The target, a DUF3060 domain-containing protein from Mycobacterium, was represented by this sequence: MKLDGDNNTYTITGHCRRLEVFGSANRVTVDSADTISVFGDDNALIYHSGSPTINKTGNNNAVSQRSNAR

The starting binder was a 125-residue nanobody: QVQLVESGGGSVQAGGSLRLSCAASGTVSLISHMGWFRQAPGKEREGVAALNVKTGKTYYADSVKGRFTVSLDNAKNTVYLQMNSLKPEDTALYYCAALARIPGTTSSTDHDMYWGQGTQVTVSA

Predicted complex (target, then binder):
Amino acid sequence: MKLDGDNNTYTITGHCRRLEVFGSANRVTVDSADTISVFGDDNALIYHSGSPTINKTGNNNAVSQRSNAR
Amino acid sequence: QVQLVESGGGSVQAGGSLRLSCAASGTVSLISHMGWFRQAPGKEREGVAALNVKTGKTYYADSVKGRFTVSLDNAKNTVYLQMNSLKPEDTALYYCAALARIPGTTSSTDHDMYWGQGTQVTVSA
């Protein structure tokens, strides 16, 4: 899954082998991934489960786990 | 349909400099980003530097900020990585990459990543 844009909100359901986000100020939610890579600034990414490899290129990028709401 | 050809890898002593080049051909008008990744022995592949080809904005991994500079020569469709103050930790196989839109599409999800063959950089203590 490759995303290219700025100031977007992406919601990805299911498992993504490689999630790659290019751009700035994006908010991304994914259920699970093997690899999460971010290229840009001020992105916030949430994954619900798993232990992805996380790669950040740029400034102020946050990638964190949050359980699904009940 | 993007082809990437890398050059400039080699061996250098710590504190030295190298410049990598990556020439793009094919559907280059569809490229939105170009950049560099690396994979060191026993480590996962990581992003090093990237450039938005439309805005010229550059992004760097924390481990290379202030030492590496990515740049683009639009006339030659060539991206460069200037690596200064090299450290043994920079030893890795370096890959050029390009993100390009799939022809005939406009969605932010309709992109493919293209990779070069990789070029080895070795930094001796």

The site consisted mainly of target strands and their adjoining loops. The binder's CDR1 and CDR3 met the target around Lys2, Asp4 and Phe22, while CDR2 and several framework residues covered target Phe39 to Asp41 and Thr57 to Asn59. Residues were numbered sequentially along each chain, not by an antibody scheme.

All complexes were modeled, and all binding outcomes were predicted from them rather than measured. Each candidate carried one substitution and was compared with its parent, the best design up to that point.

## Candidate 1: p.Asp112Ile

Binder Asp112, in CDR3, only grazed target Lys2. Replacing it with the hydrophobic isoleucine was predicted to leave binding essentially unchanged, and the parent was kept. Ile112 made equally little contact, suggesting that the original negative charge had gained little from the nearby lysine.

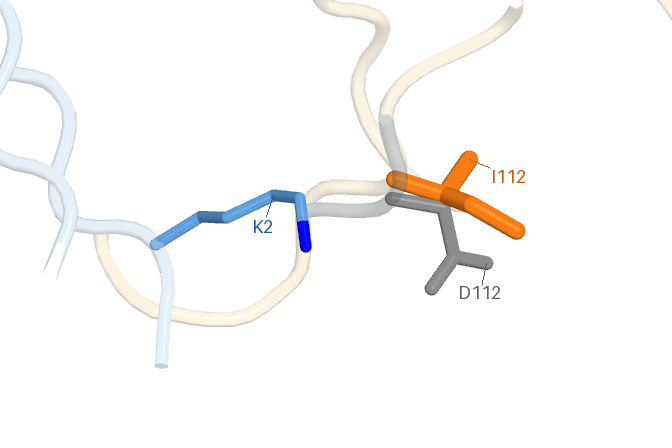
Binder p.Asp112Ile, with the old side chain in gray, the new one in orange and target Lys2 in blue. In every panel, a dashed line is a polar contact in that particular model; only those that persist from model to model count as bonds in the text.

## Candidate 2: p.Asp112Thr

The same binder aspartate, at the fringe of target Lys2, became threonine. This was expected neither to help nor to hurt and was not retained. Despite its hydroxyl group, Thr112 engaged the lysine no more closely.

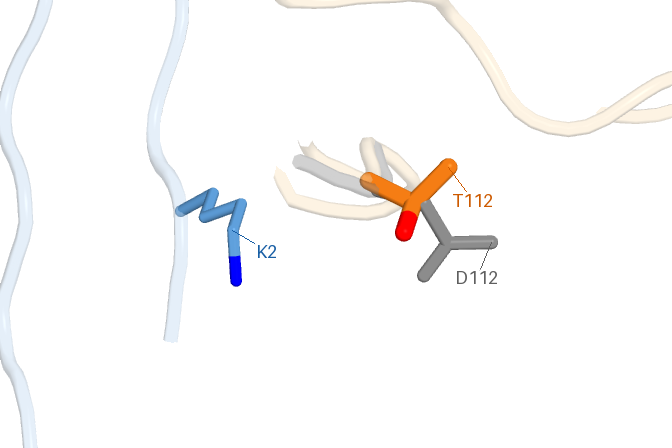
Binder p.Asp112Thr beside target Lys2.

## Candidate 3: p.Asp112Ser

Serine, smaller still, replaced binder Asp112 near target Lys2. Expected affinity stayed about level, so the aspartate remained. Contact was again marginal, which probably explained why acidic, hydrophobic and polar side chains were interchangeable here.

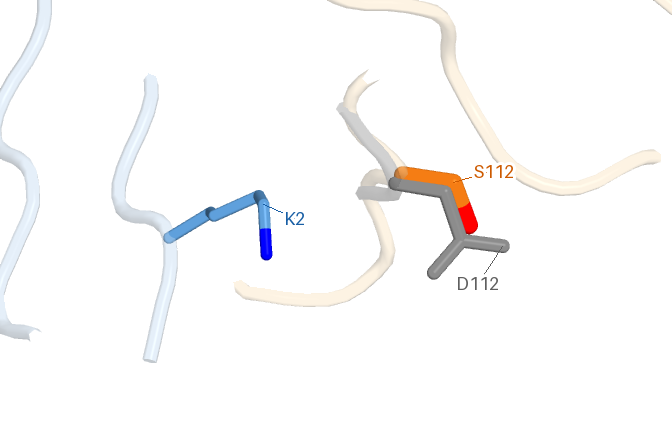
Binder p.Asp112Ser beside target Lys2.

## Candidate 4: p.His33Tyr

In CDR1, binder His33 rested against target Phe22. Its replacement by tyrosine was predicted to improve binding, and this candidate became the parent. Tyr33 kept the Phe22 contact, lay against target Asp4 and formed a hydrogen bond to the backbone of target Gly23. The longer aromatic side chain plausibly covered more of this surface while preserving the pairing of rings.

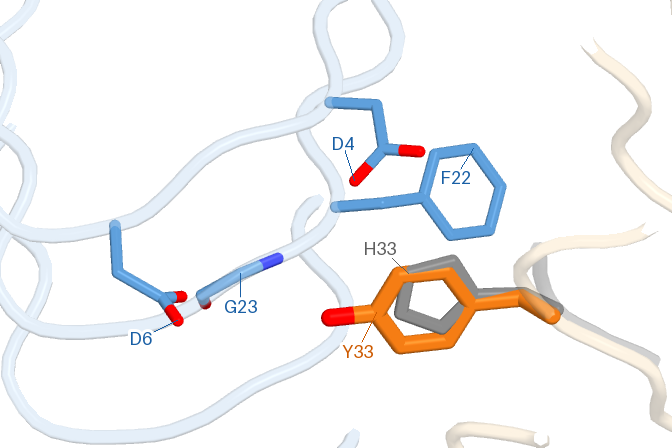
Binder p.His33Tyr with target Asp4, Asp6, Phe22 and Gly23.

## Candidate 5: p.Leu99Phe

Binder Leu99, in CDR3, nestled among target Lys2, Asp4 and Phe22. Phenylalanine in its place was expected to reduce affinity sharply, and leucine was kept. The complex could not be modeled reliably, leaving the new contacts unknown. A larger, rigid ring may not have fitted the space that leucine occupied.

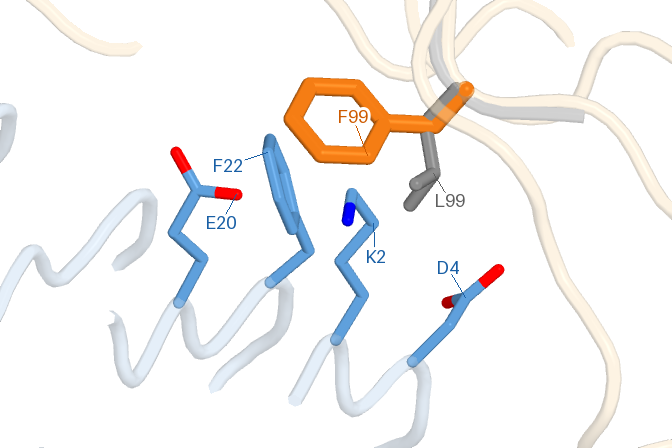
Binder p.Leu99Phe, laid onto the parent's pose, with target Lys2, Asp4, Glu20 and Phe22.

## Candidate 6: p.Tyr33Asp

Aspartate replaced binder Tyr33, which touched target Asp4 and Phe22 and bonded to the Gly23 backbone. The substitution was predicted to impair binding and was dropped.

Asp33 formed a salt bridge with target Lys2 and still touched Phe22, but the binder shifted. Binder Ala50 gained contact with target Phe39, and binder Tyr59 with both Phe22 and Phe39. Meanwhile, binder Ser32 lost its hydrogen bond to target Asp4, and target Asp41 lost its salt bridge with binder Lys57 and its contact with Tyr59. The new charge pair apparently did not repay the missing ring and these wider losses.

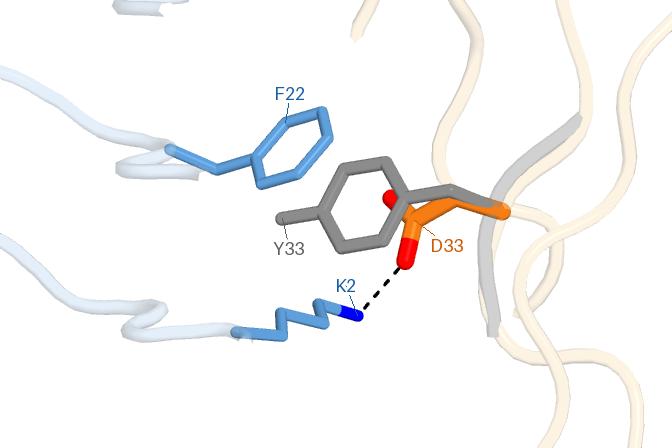
Binder p.Tyr33Asp with target Lys2 and Phe22, the parent laid onto the new pose.

## Candidate 7: p.Ala50Ile

Binder Ala50, in CDR2, scarcely reached target Phe39 and Thr57. Isoleucine at this position was expected to enhance affinity, and it joined Tyr33 in the new parent. Ile50 pressed against Phe39, so the likely benefit was that a larger hydrophobic side chain filled space beside the aromatic ring.

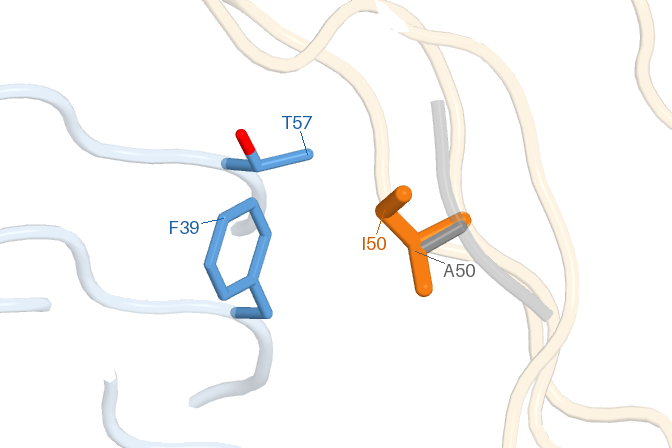
Binder p.Ala50Ile with target Phe39 and Thr57.

## Candidate 8: p.Tyr33His

With Ile50 present, binder Tyr33, which contacted target Asp4, Phe22 and Gly23, was returned to histidine. Little change in binding was predicted, and tyrosine stayed. His33 touched only Phe22; binder Lys57 also lost its salt bridge to target Asp41, and binder Tyr59 its contact with target Gly58. These losses did not explain the neutral result. Tyrosine's earlier advantage may have depended on the surrounding sequence.

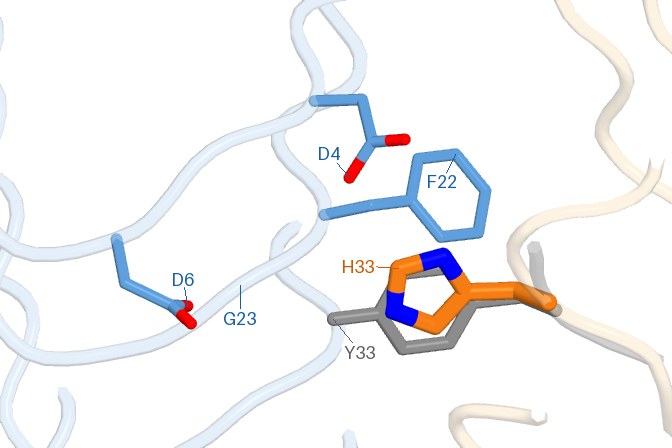
Binder p.Tyr33His with target Asp4, Asp6, Phe22 and Gly23.

## Candidate 9: p.Thr109Val

Binder Thr109, in CDR3, lay against target Leu3. Valine, which has a similar shape with a methyl in place of the hydroxyl, was expected to make no appreciable difference and was not adopted. It preserved the Leu3 contact, suggesting that this contact did not require a hydroxyl.

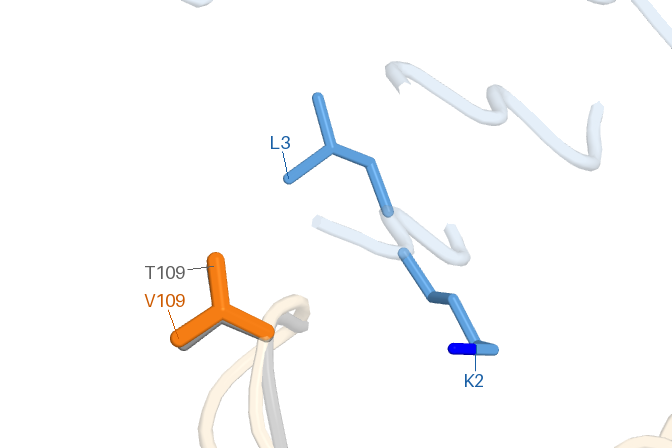
Binder p.Thr109Val with target Lys2 and Leu3.

## Candidate 10: p.Thr109Ser

Changing binder Thr109 to serine removed a methyl group from the side chain touching target Leu3. This was predicted to improve binding and was carried forward with Tyr33 and Ile50. Ser109 only brushed target Lys2 and Leu3, but its neighbor, binder Ser108, gained a hydrogen bond to the backbone of target Asp4. Removing the branch shared by threonine and valine may have let the loop settle more favorably along the target strand.

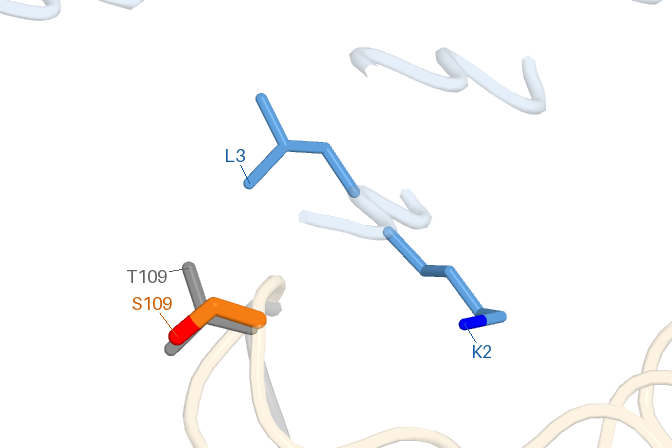
Binder p.Thr109Ser with target Lys2 and Leu3.

## Candidate 11: p.Met113Ser

Binder Met113, in CDR3, spanned target Lys2 and Phe22. Shortening it to serine was expected to hurt considerably, so methionine was retained. Ser113 still met Lys2 but no longer reached Phe22. The loss of a long, flexible, nonpolar partner for that ring was the probable cause.

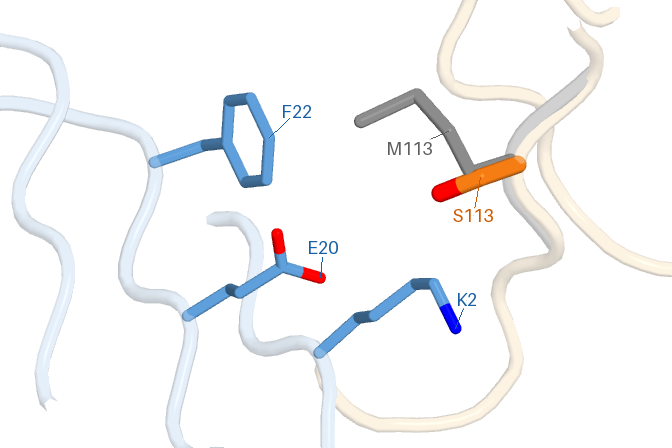
Binder p.Met113Ser with target Lys2, Glu20 and Phe22.

## Candidate 12: p.Tyr59Pro

In CDR2, binder Tyr59 lay across target Gly40, Asp41, Thr57 and Gly58. Proline here was predicted to impair binding severely and was rejected. Pro59 reached only Gly40 and Thr57, although binder Ile50 gained contact with target Phe22. Glycines leave the backbone accessible to a flat aromatic ring, and proline probably covered this patch poorly.

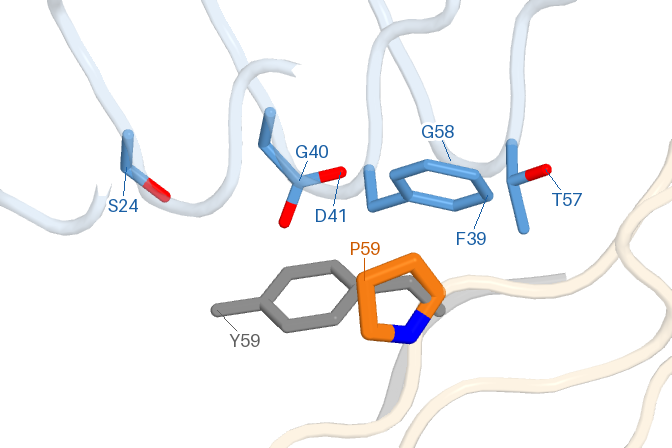
Binder p.Tyr59Pro with target Ser24, Phe39, Gly40, Asp41, Thr57 and Gly58.

## Candidate 13: p.Tyr33Arg

Arginine took the place of binder Tyr33 against target Asp4, Phe22 and Gly23. A reduction in affinity was expected, and the parent stood. Arg33 formed salt bridges with target Asp4 and Asp6 and still touched Phe22, but the Gly23 hydrogen bond disappeared, as did the contact of binder Tyr59 with target Gly58. As with aspartate, charge pairing seemed a poor exchange for a ring, perhaps because charged groups are costly to withdraw from water.

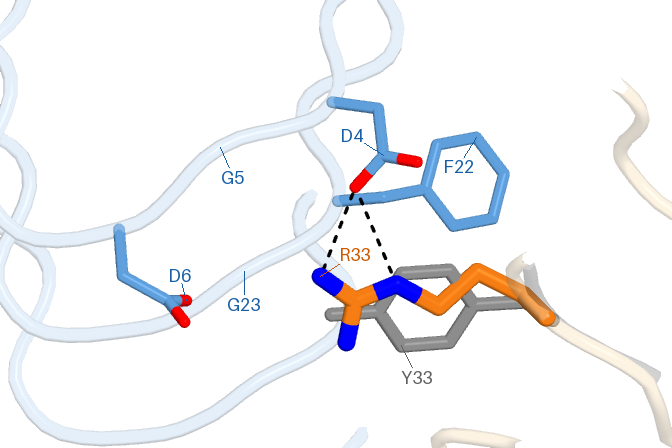
Binder p.Tyr33Arg with target Asp4, Gly5, Asp6, Phe22 and Gly23.

## Candidate 14: p.Tyr33Trp

Binder Tyr33, with the same contacts to target Asp4, Phe22 and Gly23, was enlarged to tryptophan. Predicted binding was comparable, and tyrosine was kept. Trp33 hydrogen-bonded to Asp4 and rested on Phe22 and Gly23, while binder Ile50 also reached Phe22. The position appeared to accept several aromatic rings without requiring one particular hydrogen bond.

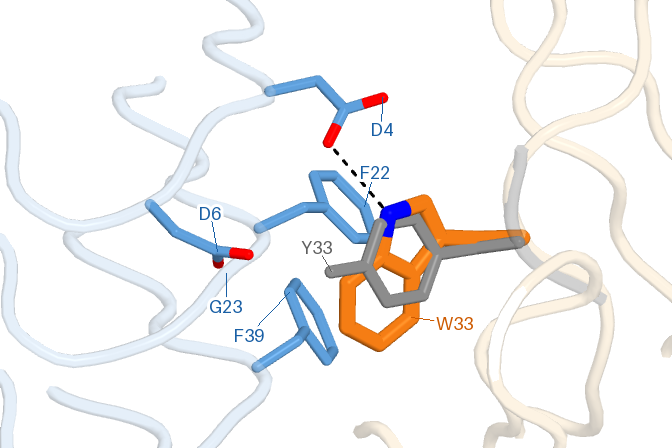
Binder p.Tyr33Trp with target Asp4, Asp6, Phe22, Gly23 and Phe39.

## Candidate 15: p.Tyr59Thr

Threonine replaced binder Tyr59 over target Gly40, Asp41, Thr57 and Gly58. The substitution was expected to reduce affinity greatly and was discarded. No dependable arrangement of the complex emerged, but a short, branched side chain presumably could not span the patch, even though it retained a hydroxyl.

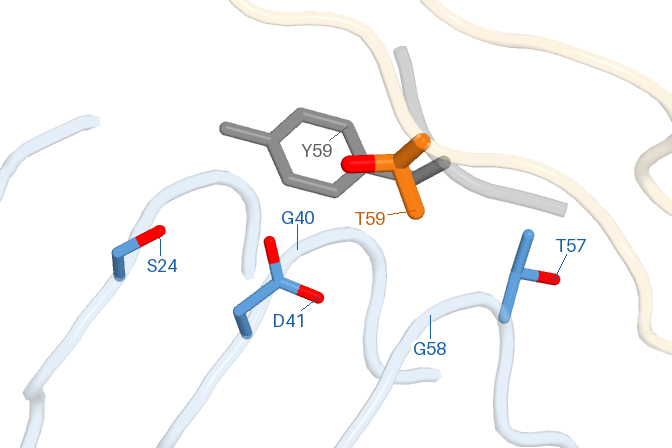
Binder p.Tyr59Thr with target Ser24, Gly40, Asp41, Thr57 and Gly58.

## Candidate 16: p.Tyr59Phe

Phenylalanine removed the hydroxyl from binder Tyr59, which covered target Gly40, Asp41, Thr57 and Gly58. Binding was predicted to be much the same, and the parent was unchanged. Phe59 preserved all these contacts, pointing to the ring as the important part of tyrosine.

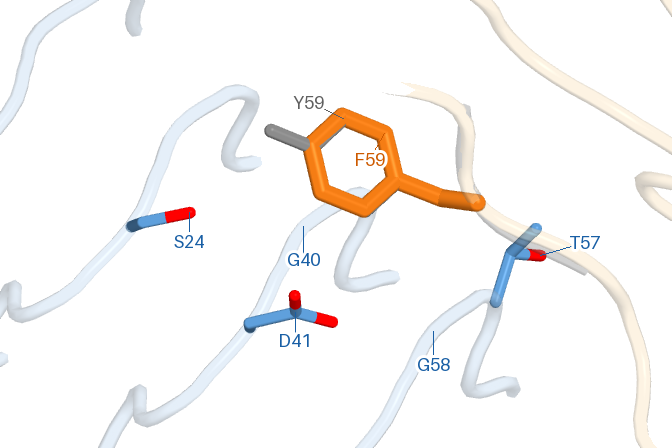
Binder p.Tyr59Phe with target Ser24, Gly40, Asp41, Thr57 and Gly58.

## Candidate 17: p.Leu99Val

Binder Leu99, in contact with target Lys2, Asp4 and Phe22, was shortened to valine. This was expected to hurt badly, and leucine stayed. The binder could not be placed with any certainty. Since both a smaller and a larger hydrophobic residue fared poorly, the position probably depended on leucine's particular length and shape.

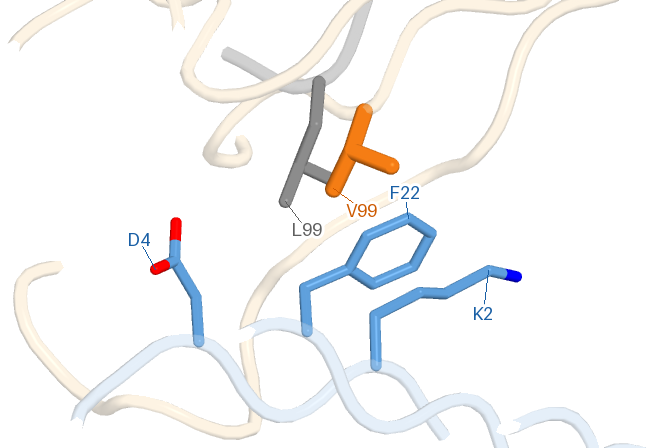
Binder p.Leu99Val with target Lys2, Asp4 and Phe22.

## Candidate 18: p.Tyr59Lys

Lysine introduced a positive charge where binder Tyr59 met target Gly40, Asp41, Thr57 and Gly58. It was predicted to impair binding markedly and was not kept. The modeled complex was too uncertain to show whether Lys59 paired with Asp41. As with proline and threonine, the absence of a flat aromatic surface was the likely problem.

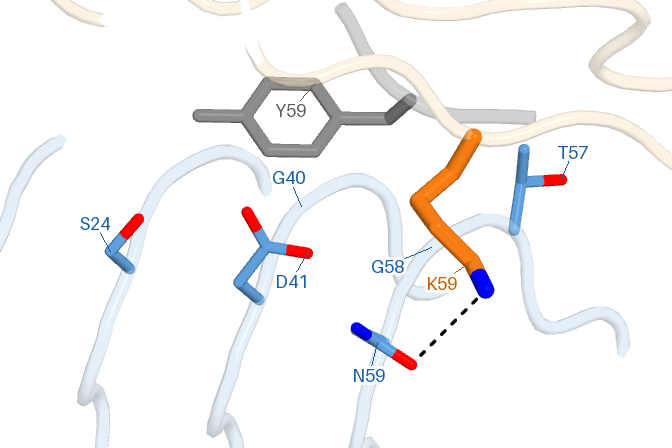
Binder p.Tyr59Lys with target Ser24, Gly40, Asp41, Thr57, Gly58 and Asn59.

## The resulting design

The best design combined p.His33Tyr, p.Ala50Ile and p.Thr109Ser. It was predicted to bind far better than the starting nanobody, although confidence in its modeled interface was only moderate.

Its sequence was: QVQLVESGGGSVQAGGSLRLSCAASGTVSLISYMGWFRQAPGKEREGVAILNVKTGKTYYADSVKGRFTVSLDNAKNTVYLQMNSLKPEDTALYYCAALARIPGTTSSSDHDMYWGQGTQVTVSA

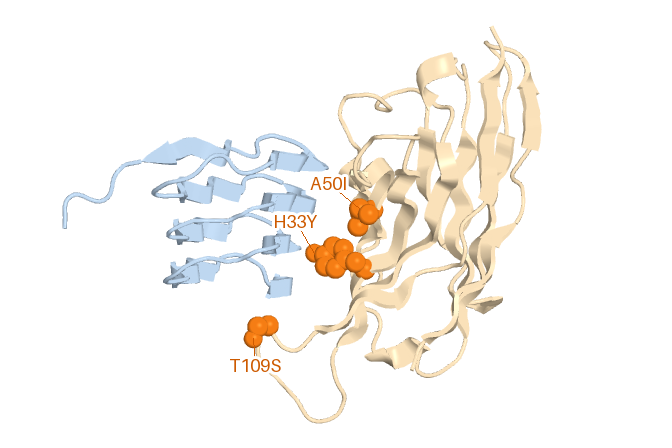
The whole final complex, with the target in pale blue, the binder in pale orange and the side chains introduced by p.His33Tyr, p.Ala50Ile and p.Thr109Ser as orange spheres.

## What the predictions favored

The predictions favored well-fitted nonpolar and aromatic side chains around the target's Phe22 and Phe39. Phe22 was best served by leucine at binder position 99, methionine at 113 and an aromatic residue at 33, where histidine and tryptophan matched tyrosine in later parents. Beside Phe39, isoleucine was preferred to alanine at binder position 50. The target patch around Gly40 and Gly58 called for a flat ring, tyrosine or phenylalanine, at binder position 59.

Polar contacts surrounded this core. Binder Ser32, Ser108 and His111 hydrogen-bonded to target Asp4, binder Lys57 paired with target Asp41, and binder Tyr60 and Lys65 bonded to the target loop at Gly58 and Asn59. These binder residues were never substituted, nor was Phe37 against target Phe39, so their individual contributions remained untested. A small, unbranched serine was favored at binder position 109, whereas position 112 was indifferent to the substitutions tried.

The predictions argued most strongly against resizing binder Leu99, shortening Met113 to serine or removing the aromatic ring at position 59. They also disfavored aspartate and arginine at binder position 33, even though both formed salt bridges with the target.